Target, a 2Fe-2S ferredoxin-type domain-containing protein from Gammaproteobacteria: MPEITFVDFAGNETKVDVPSGTSLMQAAMENMVEGIEAECGGSGSCATCHCYLTTDWHGKISDPDSNESDMLEMVTEPKDLSRLSCQVLVSDEHHGLHVHLPESQY

Starting binder, a nanobody numbered sequentially along its chain: QVQLQESGGGLVQAGGSLRLSCAASGSTSLIEAMGWYRQAPGKEREFVAGIYRNGRPIYADSVKGRFTISRDNDTVYLQMNSLKPEDTAVYYCAALARLLENPRIAELYWGQGTQVTVSS

Backbone model:
Amino acid sequence: MPEITFVDFAGNETKVDVPSGTSLMQAAMENMVEGIEAECGGSGSCATCHCYLTTDWHGKISDPDSNESDMLEMVTEPKDLSRLSCQVLVSDEHHGLHVHLPESQY
Amino acid sequence: QVQLQESGGGLVQAGGSLRLSCAASGSTSLIEAMGWYRQAPGKEREFVAGIYRNGRPIYADSVKGRFTISRDNDTVYLQMNSLKPEDTAVYYCAALARLLENPRIAELYWGQGTQVTVSS
């Protein structure tokens, strides 16, 4: 199982082992990681599961599709590395991935 | 650094209720969240419910509306109503707690588990 690190706004880390095929949102919820609200339950129709991925040399995370890109314009404090955590599925290639959480989803 | 002691499991008829308790001891100031997981024979352990330090609860969809998590200081409770045979499992208390030696990192700590059996 790949290990994912969630990093909150204050820099605190939560390290979790995530089965491949699990979304980042689900992994956070199931490990009681605070900072992802997911008001729509992970359907991709809300902007409360916002996170930031790191720029790194791996290039192993898919780009947002058009629906996600539209929703990302509505998140609090969007950045170039913004993603909806419900739309990012973990794979074995993601071992060591750091997922940064915004200060607020609203 | 954190120890968890569950209690309240047992045998109950379908449609009945049970209340689980979990008392935390040790470095309890480092706990960010506490909750419950369950594992039925031959299945993977699954999340049931959790509660953050600020009192906000979260629930798995399968138990929403039937189970209620609450917290009193370092003790968490799971009120389980309308129990079904498929709720039969070992229930584990868990705490998400910061490491004493590196408080910027948090990990899950586990209790020993308590058996809940729901008969038809």
């Amino acid at each position: 199982m790949p290990e994912i690190t969630f990093v909150d706004f204050a820099g605190n880390e939560t390290k979790v082992d995530v089965p491949s095929g699990t979304s980042l949102m689900q992994a956070a919820m199931e490990n009681m990681v605070e900072g992802i609200e997911a008001e729509c339950g992970g359907s991709g129709s809300c902007a409360t599961c916002h996170c930031y991925l790191t720029t790194d040399w791996h290039g192993k995370i898919s780009d947002p599709d058009s629906n996600e890109s539209d929703m990302l314009e509505m998140v609090t404090e969007p950045k170039d590395l913004s993603r909806l955590s419900c739309q990012v599925l973990v794979s074995d290639e993601h071992h060591g991935l750091h997922v940064h959480l915004p200060e607020s989803q609203y | 650094q954190v120890q968890l002691q569950e209690s309240g499991g047992g045998l109950v008829q379908a449609g009945g209720s049970l209340r689980l308790s979990c008392a935390a001891s040790g470095s309890t100031s480092l706990i960010e969240a506490m909750g419950w997981y369950r594992q039925a024979p031959g299945k993977e352990r699954e999340f049931v419910a959790g509660i953050y330090r600020n009192g906000r609860p979260i629930y798995a969809d399968s138990v929403k509306g039937r189970f209620t998590i609450s917290r009193d200081n370092d003790t968490v409770y799971l009120q389980m109503n309308s129990l079904k045979p498929e709720d039969t499992a070992v229930y584990y208390c868990a705490a998400l707690a910061r490491l004493l030696e590196n408080p910027r990192i948090a990990e899950l700590y586990w209790g020993q588990g308590t058996q809940v059996t729901v008969s038809s």

The site on the target has two parts: a strand region that includes Gly11 to Thr14 and Val16, and a helical stretch from Met29 to Asn31 that leads into a loop bearing Met32, Val33, Glu34, Ile36 and Glu37. The nanobody's CDR3 lies along the strand, while CDR1, CDR2 and the framework face the helix and loop. All structures and binding outcomes here are computed predictions, with nothing measured experimentally.

Each design makes one mutation in the nanobody and is compared with the parent sequence, meaning the best design up to that point.

Consider Y52S, in CDR2. Does it raise, lower, or preserve predicted binding?

Result: It preserves it, so the parent sequence stays. Tyr52 rests against the target's Met32, Val33 and Glu34 and hydrogen-bonds to the Val33 backbone. Serine reaches only Glu34, and the binder's Phe47 also loses touch with Met32. A new hydrogen bond from serine to Glu34 may offset the missing ring.

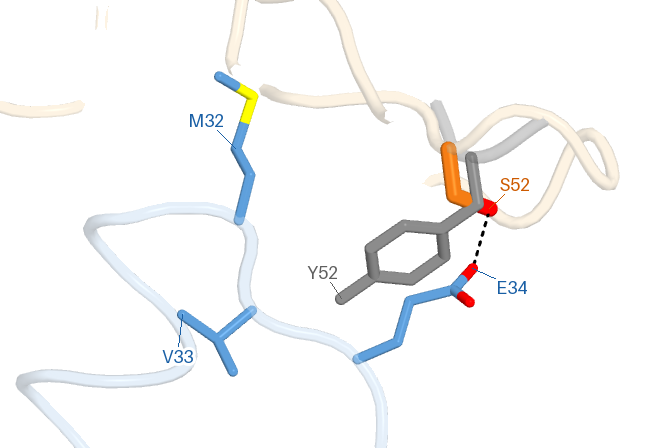
Y52S beside target Met32, Val33 and Glu34, with the old side chain gray, the new one orange and target residues blue. Only one of the repeated predictions is pictured each time, with dashes for its possible hydrogen bonds; the description keeps to bonds found in a majority of the models.

Give me a call on R104M, in CDR3: keep, cut, or indifferent?

Result: Cut; predicted binding worsens sharply. Arg104 hydrogen-bonds to the backbone of the target's Gly11 and pairs main chain to main chain with Glu13. With methionine, the complex cannot be modelled reliably. Methionine could in principle make the same main-chain bond, so the cause is uncertain.

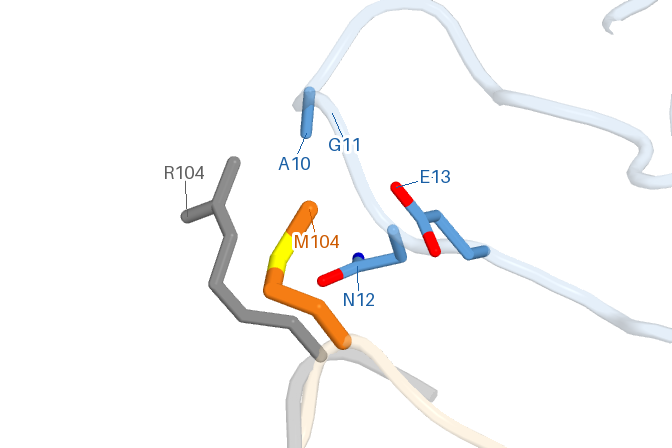
R104M overlaid on the parent's pose, near target Ala10, Gly11, Asn12 and Glu13.

Suppose R104T were present. Would the nanobody be predicted to bind more poorly?

Result: No, about as well as before, and the parent sequence stands. Threonine gives up the bond to the target's Gly11 but retains the backbone pairing with Glu13. Arginine's charge and its Gly11 bond therefore seem dispensable, and their loss cannot alone explain the methionine outcome.

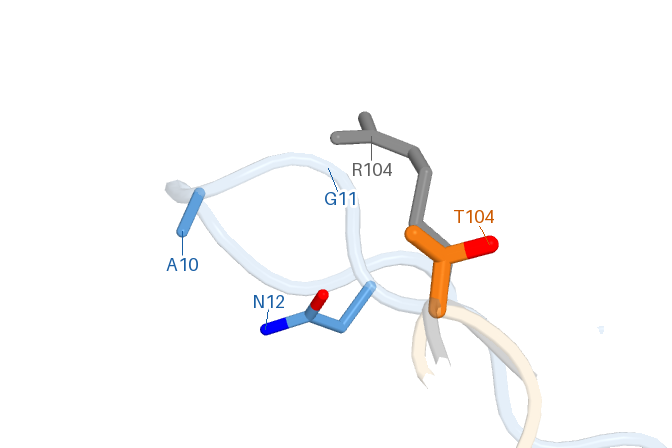
R104T near target Ala10, Gly11 and Asn12.

Consider A106W, also in CDR3. Does predicted binding rise, fall, or hold?

Result: It falls steeply. The backbone of Ala106 hydrogen-bonds to the backbones of the target's Glu13 and Lys15, whereas the tryptophan design finds no dependable placement. Such pairing needs the chains to lie close, and a large, rigid indole may prevent that.

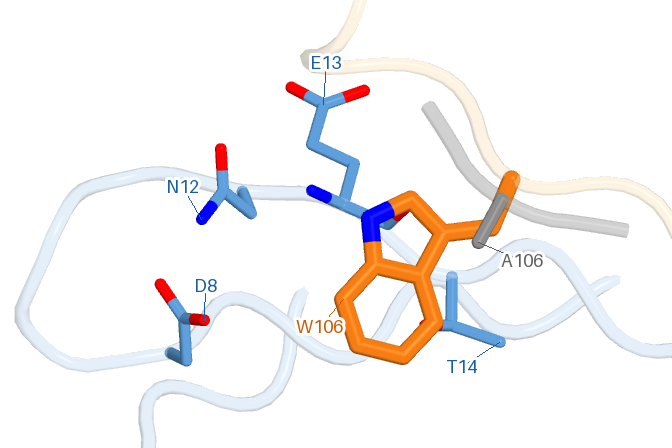
A106W overlaid on the parent's pose, near target Asp8, Asn12, Glu13 and Thr14.

What is your call on R98L, in CDR3: keep, cut, or indifferent?

Result: Cut; modelled binding is far worse. Arg98 lies against the target's Asn12, and with leucine the binding arrangement becomes uncertain. A shorter, purely hydrophobic side chain is probably a poor partner for this polar patch.

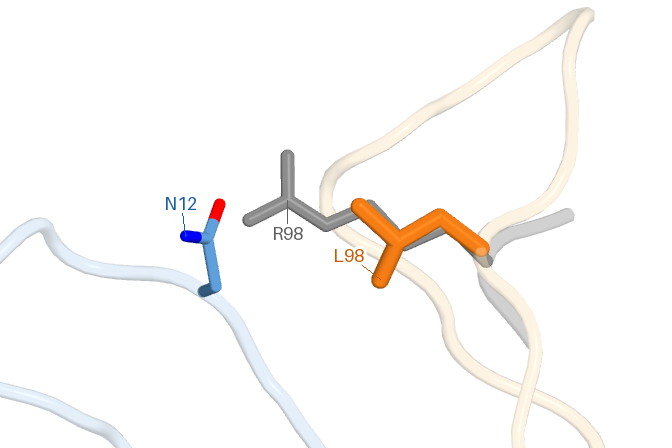
R98L overlaid on the parent's pose, near target Asn12.

Suppose the nanobody carried Y52F. Would it be a poorer binder in the prediction?

Result: No, a better one, and this becomes the parent sequence. Phenylalanine holds the ring's contacts with the target's Met32, Val33 and Glu34 while dropping the hydrogen bond to Val33. The binder's Ile105 and Ala106 also let go of the target's Lys15. These losses do not explain a gain, though a less polar ring may sit more comfortably beside methionine and valine.

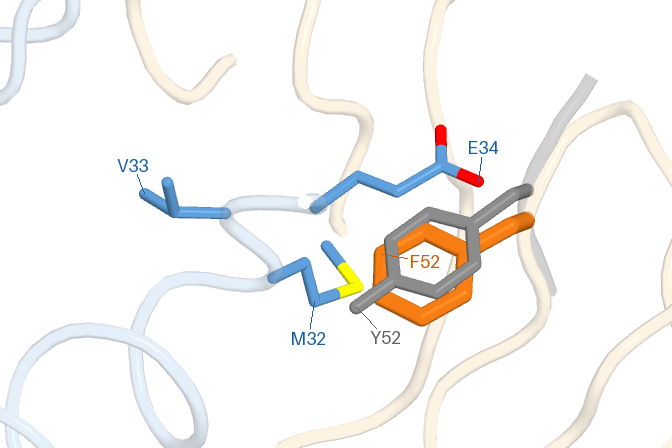
Y52F beside target Met32, Val33 and Glu34.

Consider R98L again, now with Phe52 in place. Does it raise, lower, or preserve predicted binding?

Result: It lowers it drastically. Arg98 still meets the target's Asn12 in the parent, and leucine again leaves no trustworthy model of the complex. The improvement in CDR2 does not appear to compensate for this change in CDR3.

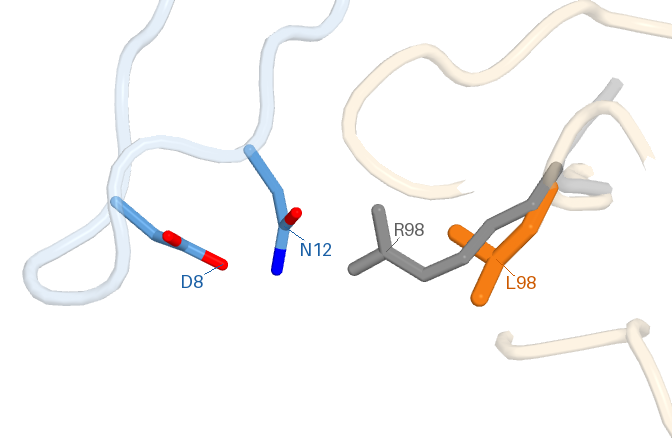
R98L overlaid on the Phe52 parent's pose, near target Asp8 and Asn12.

Give me a call on R56Y, in CDR2: keep, cut, or indifferent?

Result: Indifferent; predicted binding is flat, so Arg56 remains. The arginine forms a salt bridge with the target's Glu37, while tyrosine makes no lasting contact. The bridge seems to add little, as is common when water competes for both charges.

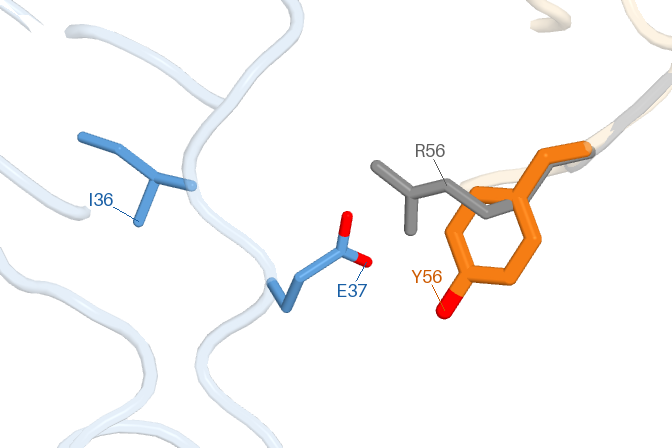
R56Y near target Ile36 and Glu37.

Suppose A33V were present in CDR1. Would predicted binding suffer?

Result: Yes, severely. Ala33 sits against the target's Met32, and the valine design has no well-defined position on the target. Valine adds just two methyl groups, but it branches close to the backbone, and the space beside Met32 may be too tight for it.

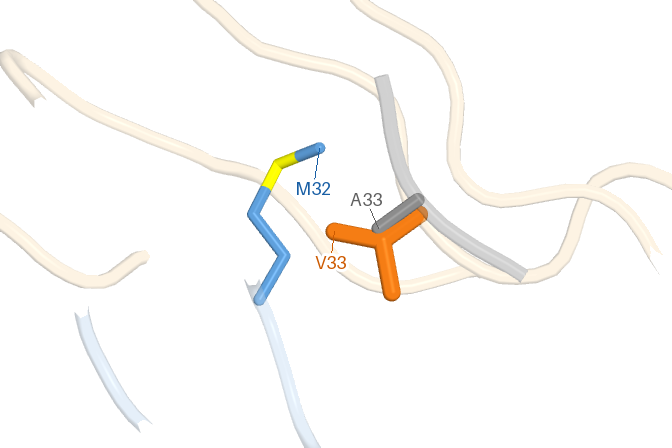
A33V beside target Met32.

Consider P103H, in CDR3. Does it raise, lower, or preserve modelled binding?

Result: It preserves it, leaving the parent sequence unchanged. Proline and histidine both only graze the target's Asn12. The position appears peripheral, and proline's rigidity does not seem necessary there.

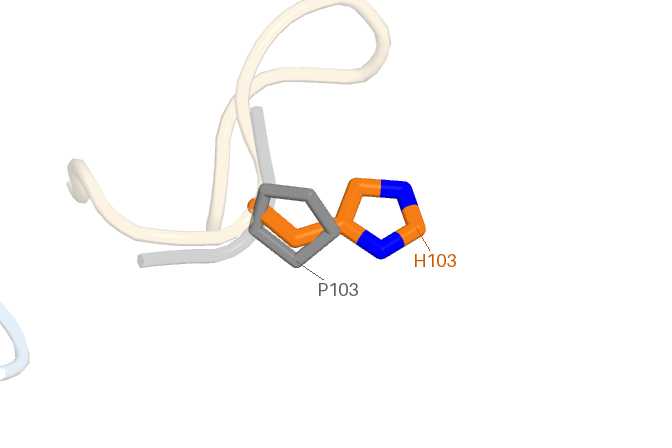
P103H, with no target residue near enough to be drawn.

Make the call on R98I: keep, cut, or indifferent?

Result: Cut; predicted binding drops heavily. Arginine's contact with the target's Asn12 gives way to a complex that cannot be placed with confidence. Isoleucine behaves like leucine, suggesting that the problem is the loss of a long, charged side chain, whichever way the replacement branches.

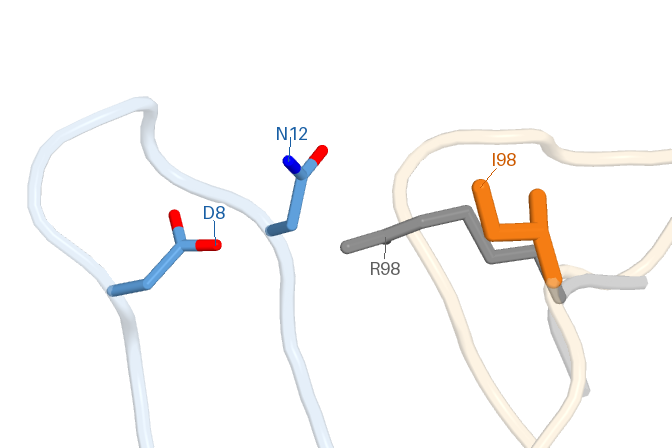
R98I overlaid on the parent's pose, near target Asp8 and Asn12.

Suppose F52H were present. Would the nanobody be expected to bind more poorly?

Result: Yes, much more poorly. Phe52 covers the target's Met32, Val33 and Glu34, but histidine yields no convincing bound structure. A polar ring may be awkward against the two hydrophobic residues. Polarity cannot be the whole story, since small, polar serine matches tyrosine here.

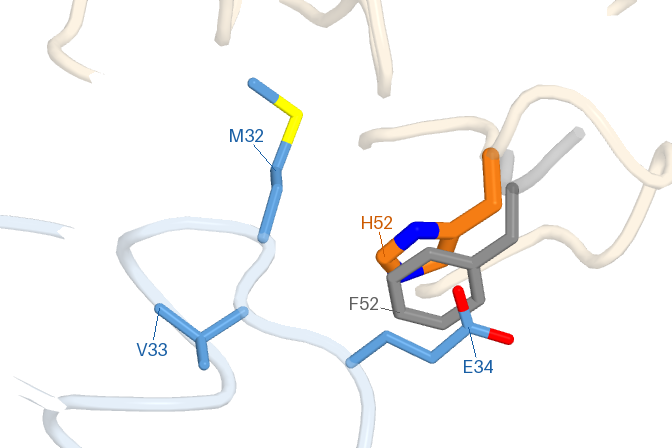
F52H beside target Met32, Val33 and Glu34.

Consider R104H. Does predicted binding rise, fall, or hold?

Result: It holds, and the parent sequence stays. Arginine and histidine make the same backbone hydrogen bond with the target's Glu13, and the binder's Arg56 gains some contact with Glu37. Position 104 seems to work mainly through its main chain, which leaves methionine an unexplained exception.

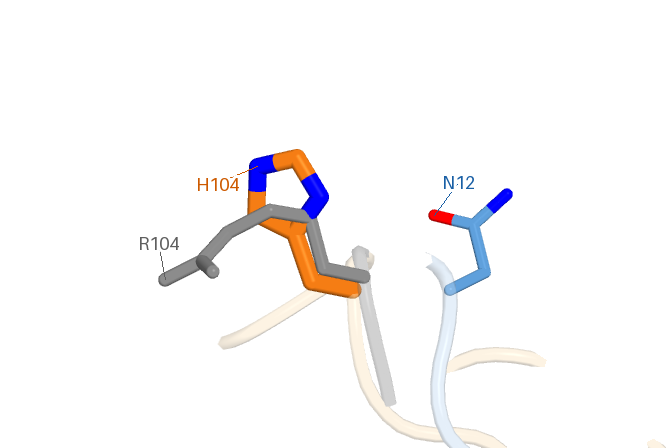
R104H near target Asn12.

Give me a call on L96R, in CDR3: keep, cut, or indifferent?

Result: Keep; predicted binding improves, and Arg96 joins Phe52 in the parent sequence. Leucine touches the target's Thr14 and Met32. Arginine gives up Met32, stays against Thr14 and adds a hydrogen bond to the Asn31 backbone, while the binder's Arg56 settles against Glu37. Arginine plausibly suits the spot because its hydrocarbon stem can do part of leucine's job while its tip donates a hydrogen bond.

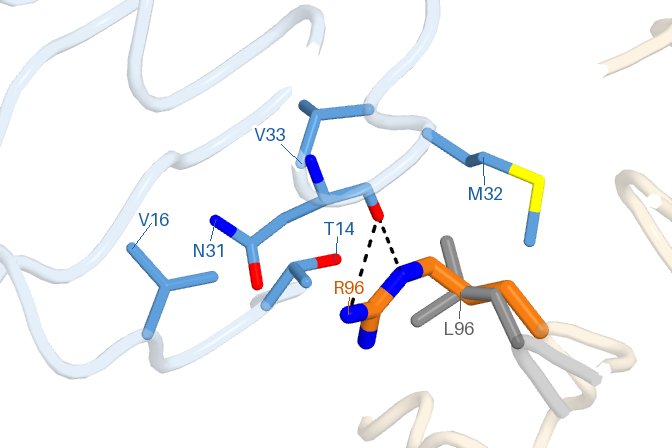
L96R among target Thr14, Val16, Asn31, Met32 and Val33.

Suppose R56K were added. Would this make a poorer binder in the prediction?

Result: No, about the same, so it is not carried forward. Lysine retains the salt bridge with the target's Glu37 but not arginine's additional side-chain contact. Elsewhere, the binder's Arg98 loses a salt bridge to Asp8 and a hydrogen bond to Asn12 that it makes in this parent. Neither bond seems essential, so Arg98's importance probably goes beyond them.

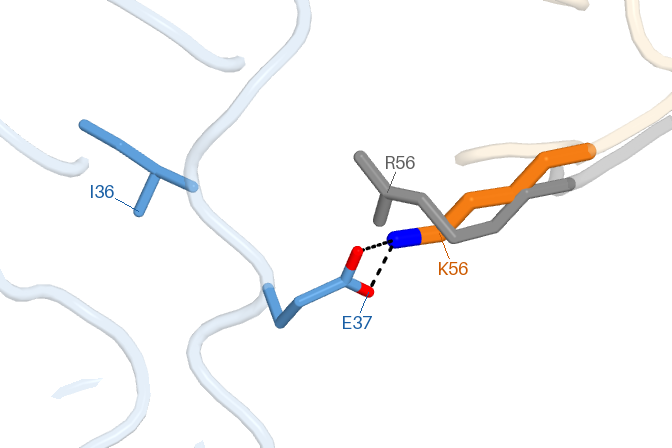
R56K near target Ile36 and Glu37.

Consider A106L. Does it raise, lower, or preserve predicted binding?

Result: It raises it, and the parent sequence now carries Phe52, Arg96 and Leu106. Leucine keeps alanine's backbone hydrogen bond with the target's Glu13. Meanwhile the binder's Arg98 loses its Asp8 salt bridge and some contact with Asn12, and the binder's Glu32 comes near the target's similarly charged Glu34. These contacts do not account for the gain. Leucine may fill space beside the strand that is too small for tryptophan.

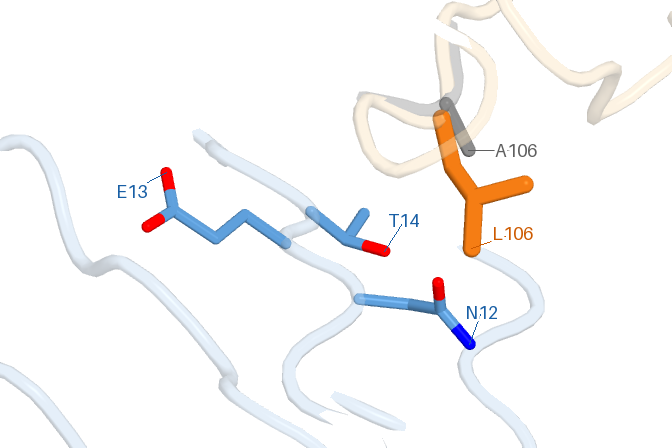
A106L beside target Asn12, Glu13 and Thr14.

What is your call on G50S, in CDR2: keep, cut, or indifferent?

Result: Indifferent; modelled binding is level, and Gly50 stays. Glycine only brushes the target's Met32, whereas serine rests against it. The binder's Tyr37 also gains contact with Met32 as Phe47 loses it, and Arg56 adds a hydrogen bond to the target's Ile36 backbone. The contacts appear to be reshuffled without net benefit.

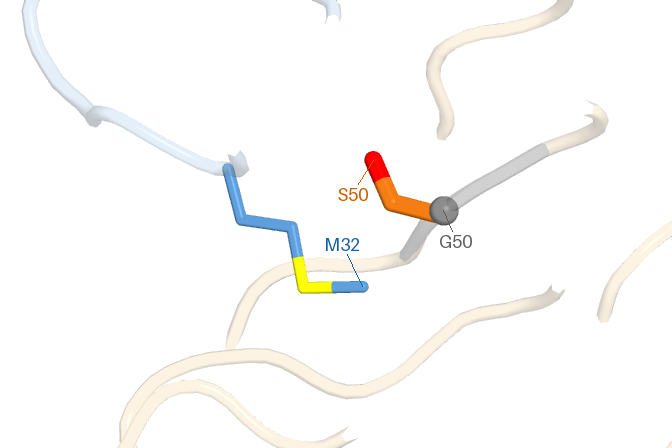
G50S beside target Met32.

Suppose R56K were present alongside Leu106. Would predicted binding suffer?

Result: No, it is about as good as before, and the parent sequence stands. Arginine and lysine each form the salt bridge with the target's Glu37. Together with the tyrosine design, this marks position 56 as tolerant.

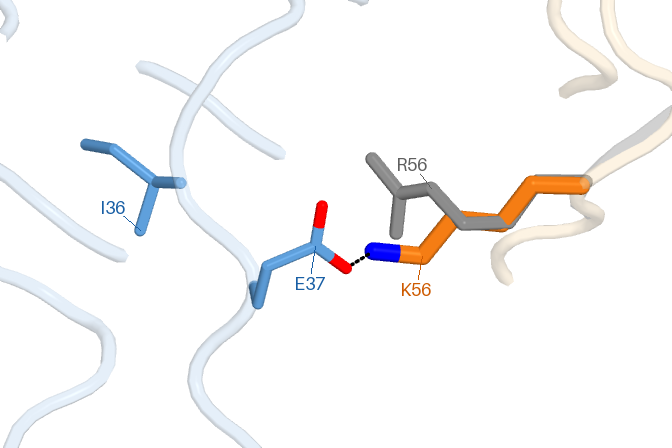
R56K in the Leu106 parent, near target Ile36 and Glu37.

Consider L108S, in CDR3. Does predicted binding rise, fall, or hold?

Result: It falls, so Leu108 stays. Leucine makes only glancing contact with the target's Met32, and serine makes no consistent contact at all. So light a touch hardly explains the decline, and leucine may also help support the shape of CDR3.

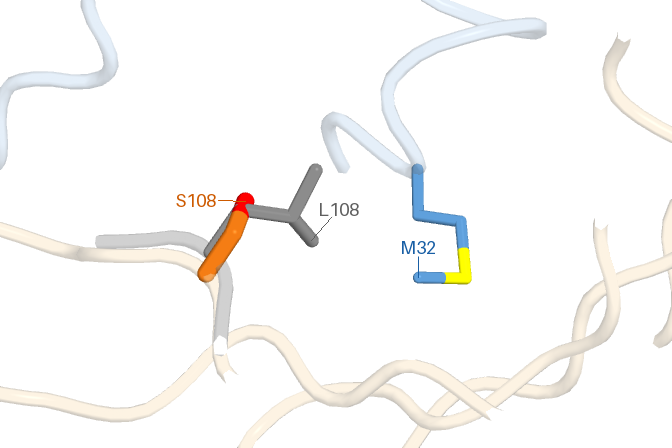
L108S near target Met32.

The best design overall combines Y52F, L96R and A106L. It is predicted to bind far better than the starting nanobody, with a confidently modelled interface.

Its sequence: QVQLQESGGGLVQAGGSLRLSCAASGSTSLIEAMGWYRQAPGKEREFVAGIFRNGRPIYADSVKGRFTISRDNDTVYLQMNSLKPEDTAVYYCAARARLLENPRILELYWGQGTQVTVSS

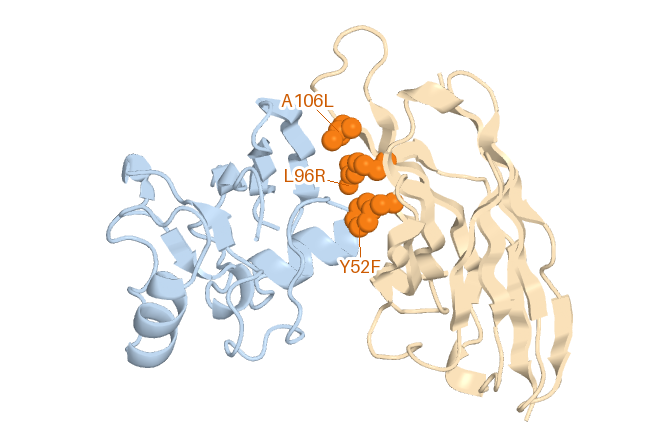
The final complex, with the target pale blue, the binder pale orange and the side chains that differ from the start as orange spheres.

The predictions favor a binder that surrounds the target's Met32 with close-fitting, mostly hydrophobic side chains: a small alanine at 33, phenylalanines at 47 and 52, and isoleucine at 58. Phe47 and Ile58 also reach the target's helix, where the binder's Tyr37 hydrogen-bonds to the Glu30 backbone, though these three positions are untested. Leucine is preferred to serine at 108, on the fringe of Met32.

Along the target's strand, the predictions favor main-chain pairing of binder positions 104 and 106 with Glu13, with a medium-sized hydrophobic leucine at 106. They also favor two long, hydrogen-bonding arginines, one at 96 spanning Thr14 and the Asn31 backbone, and one at 98 facing Asn12. Binder positions 50, 56 and 103 accept the replacements tried, and the salt bridge to Glu37 looks optional. The changes predicted to do most harm are valine at 33, histidine at 52, leucine or isoleucine at 98, methionine at 104 and tryptophan at 106.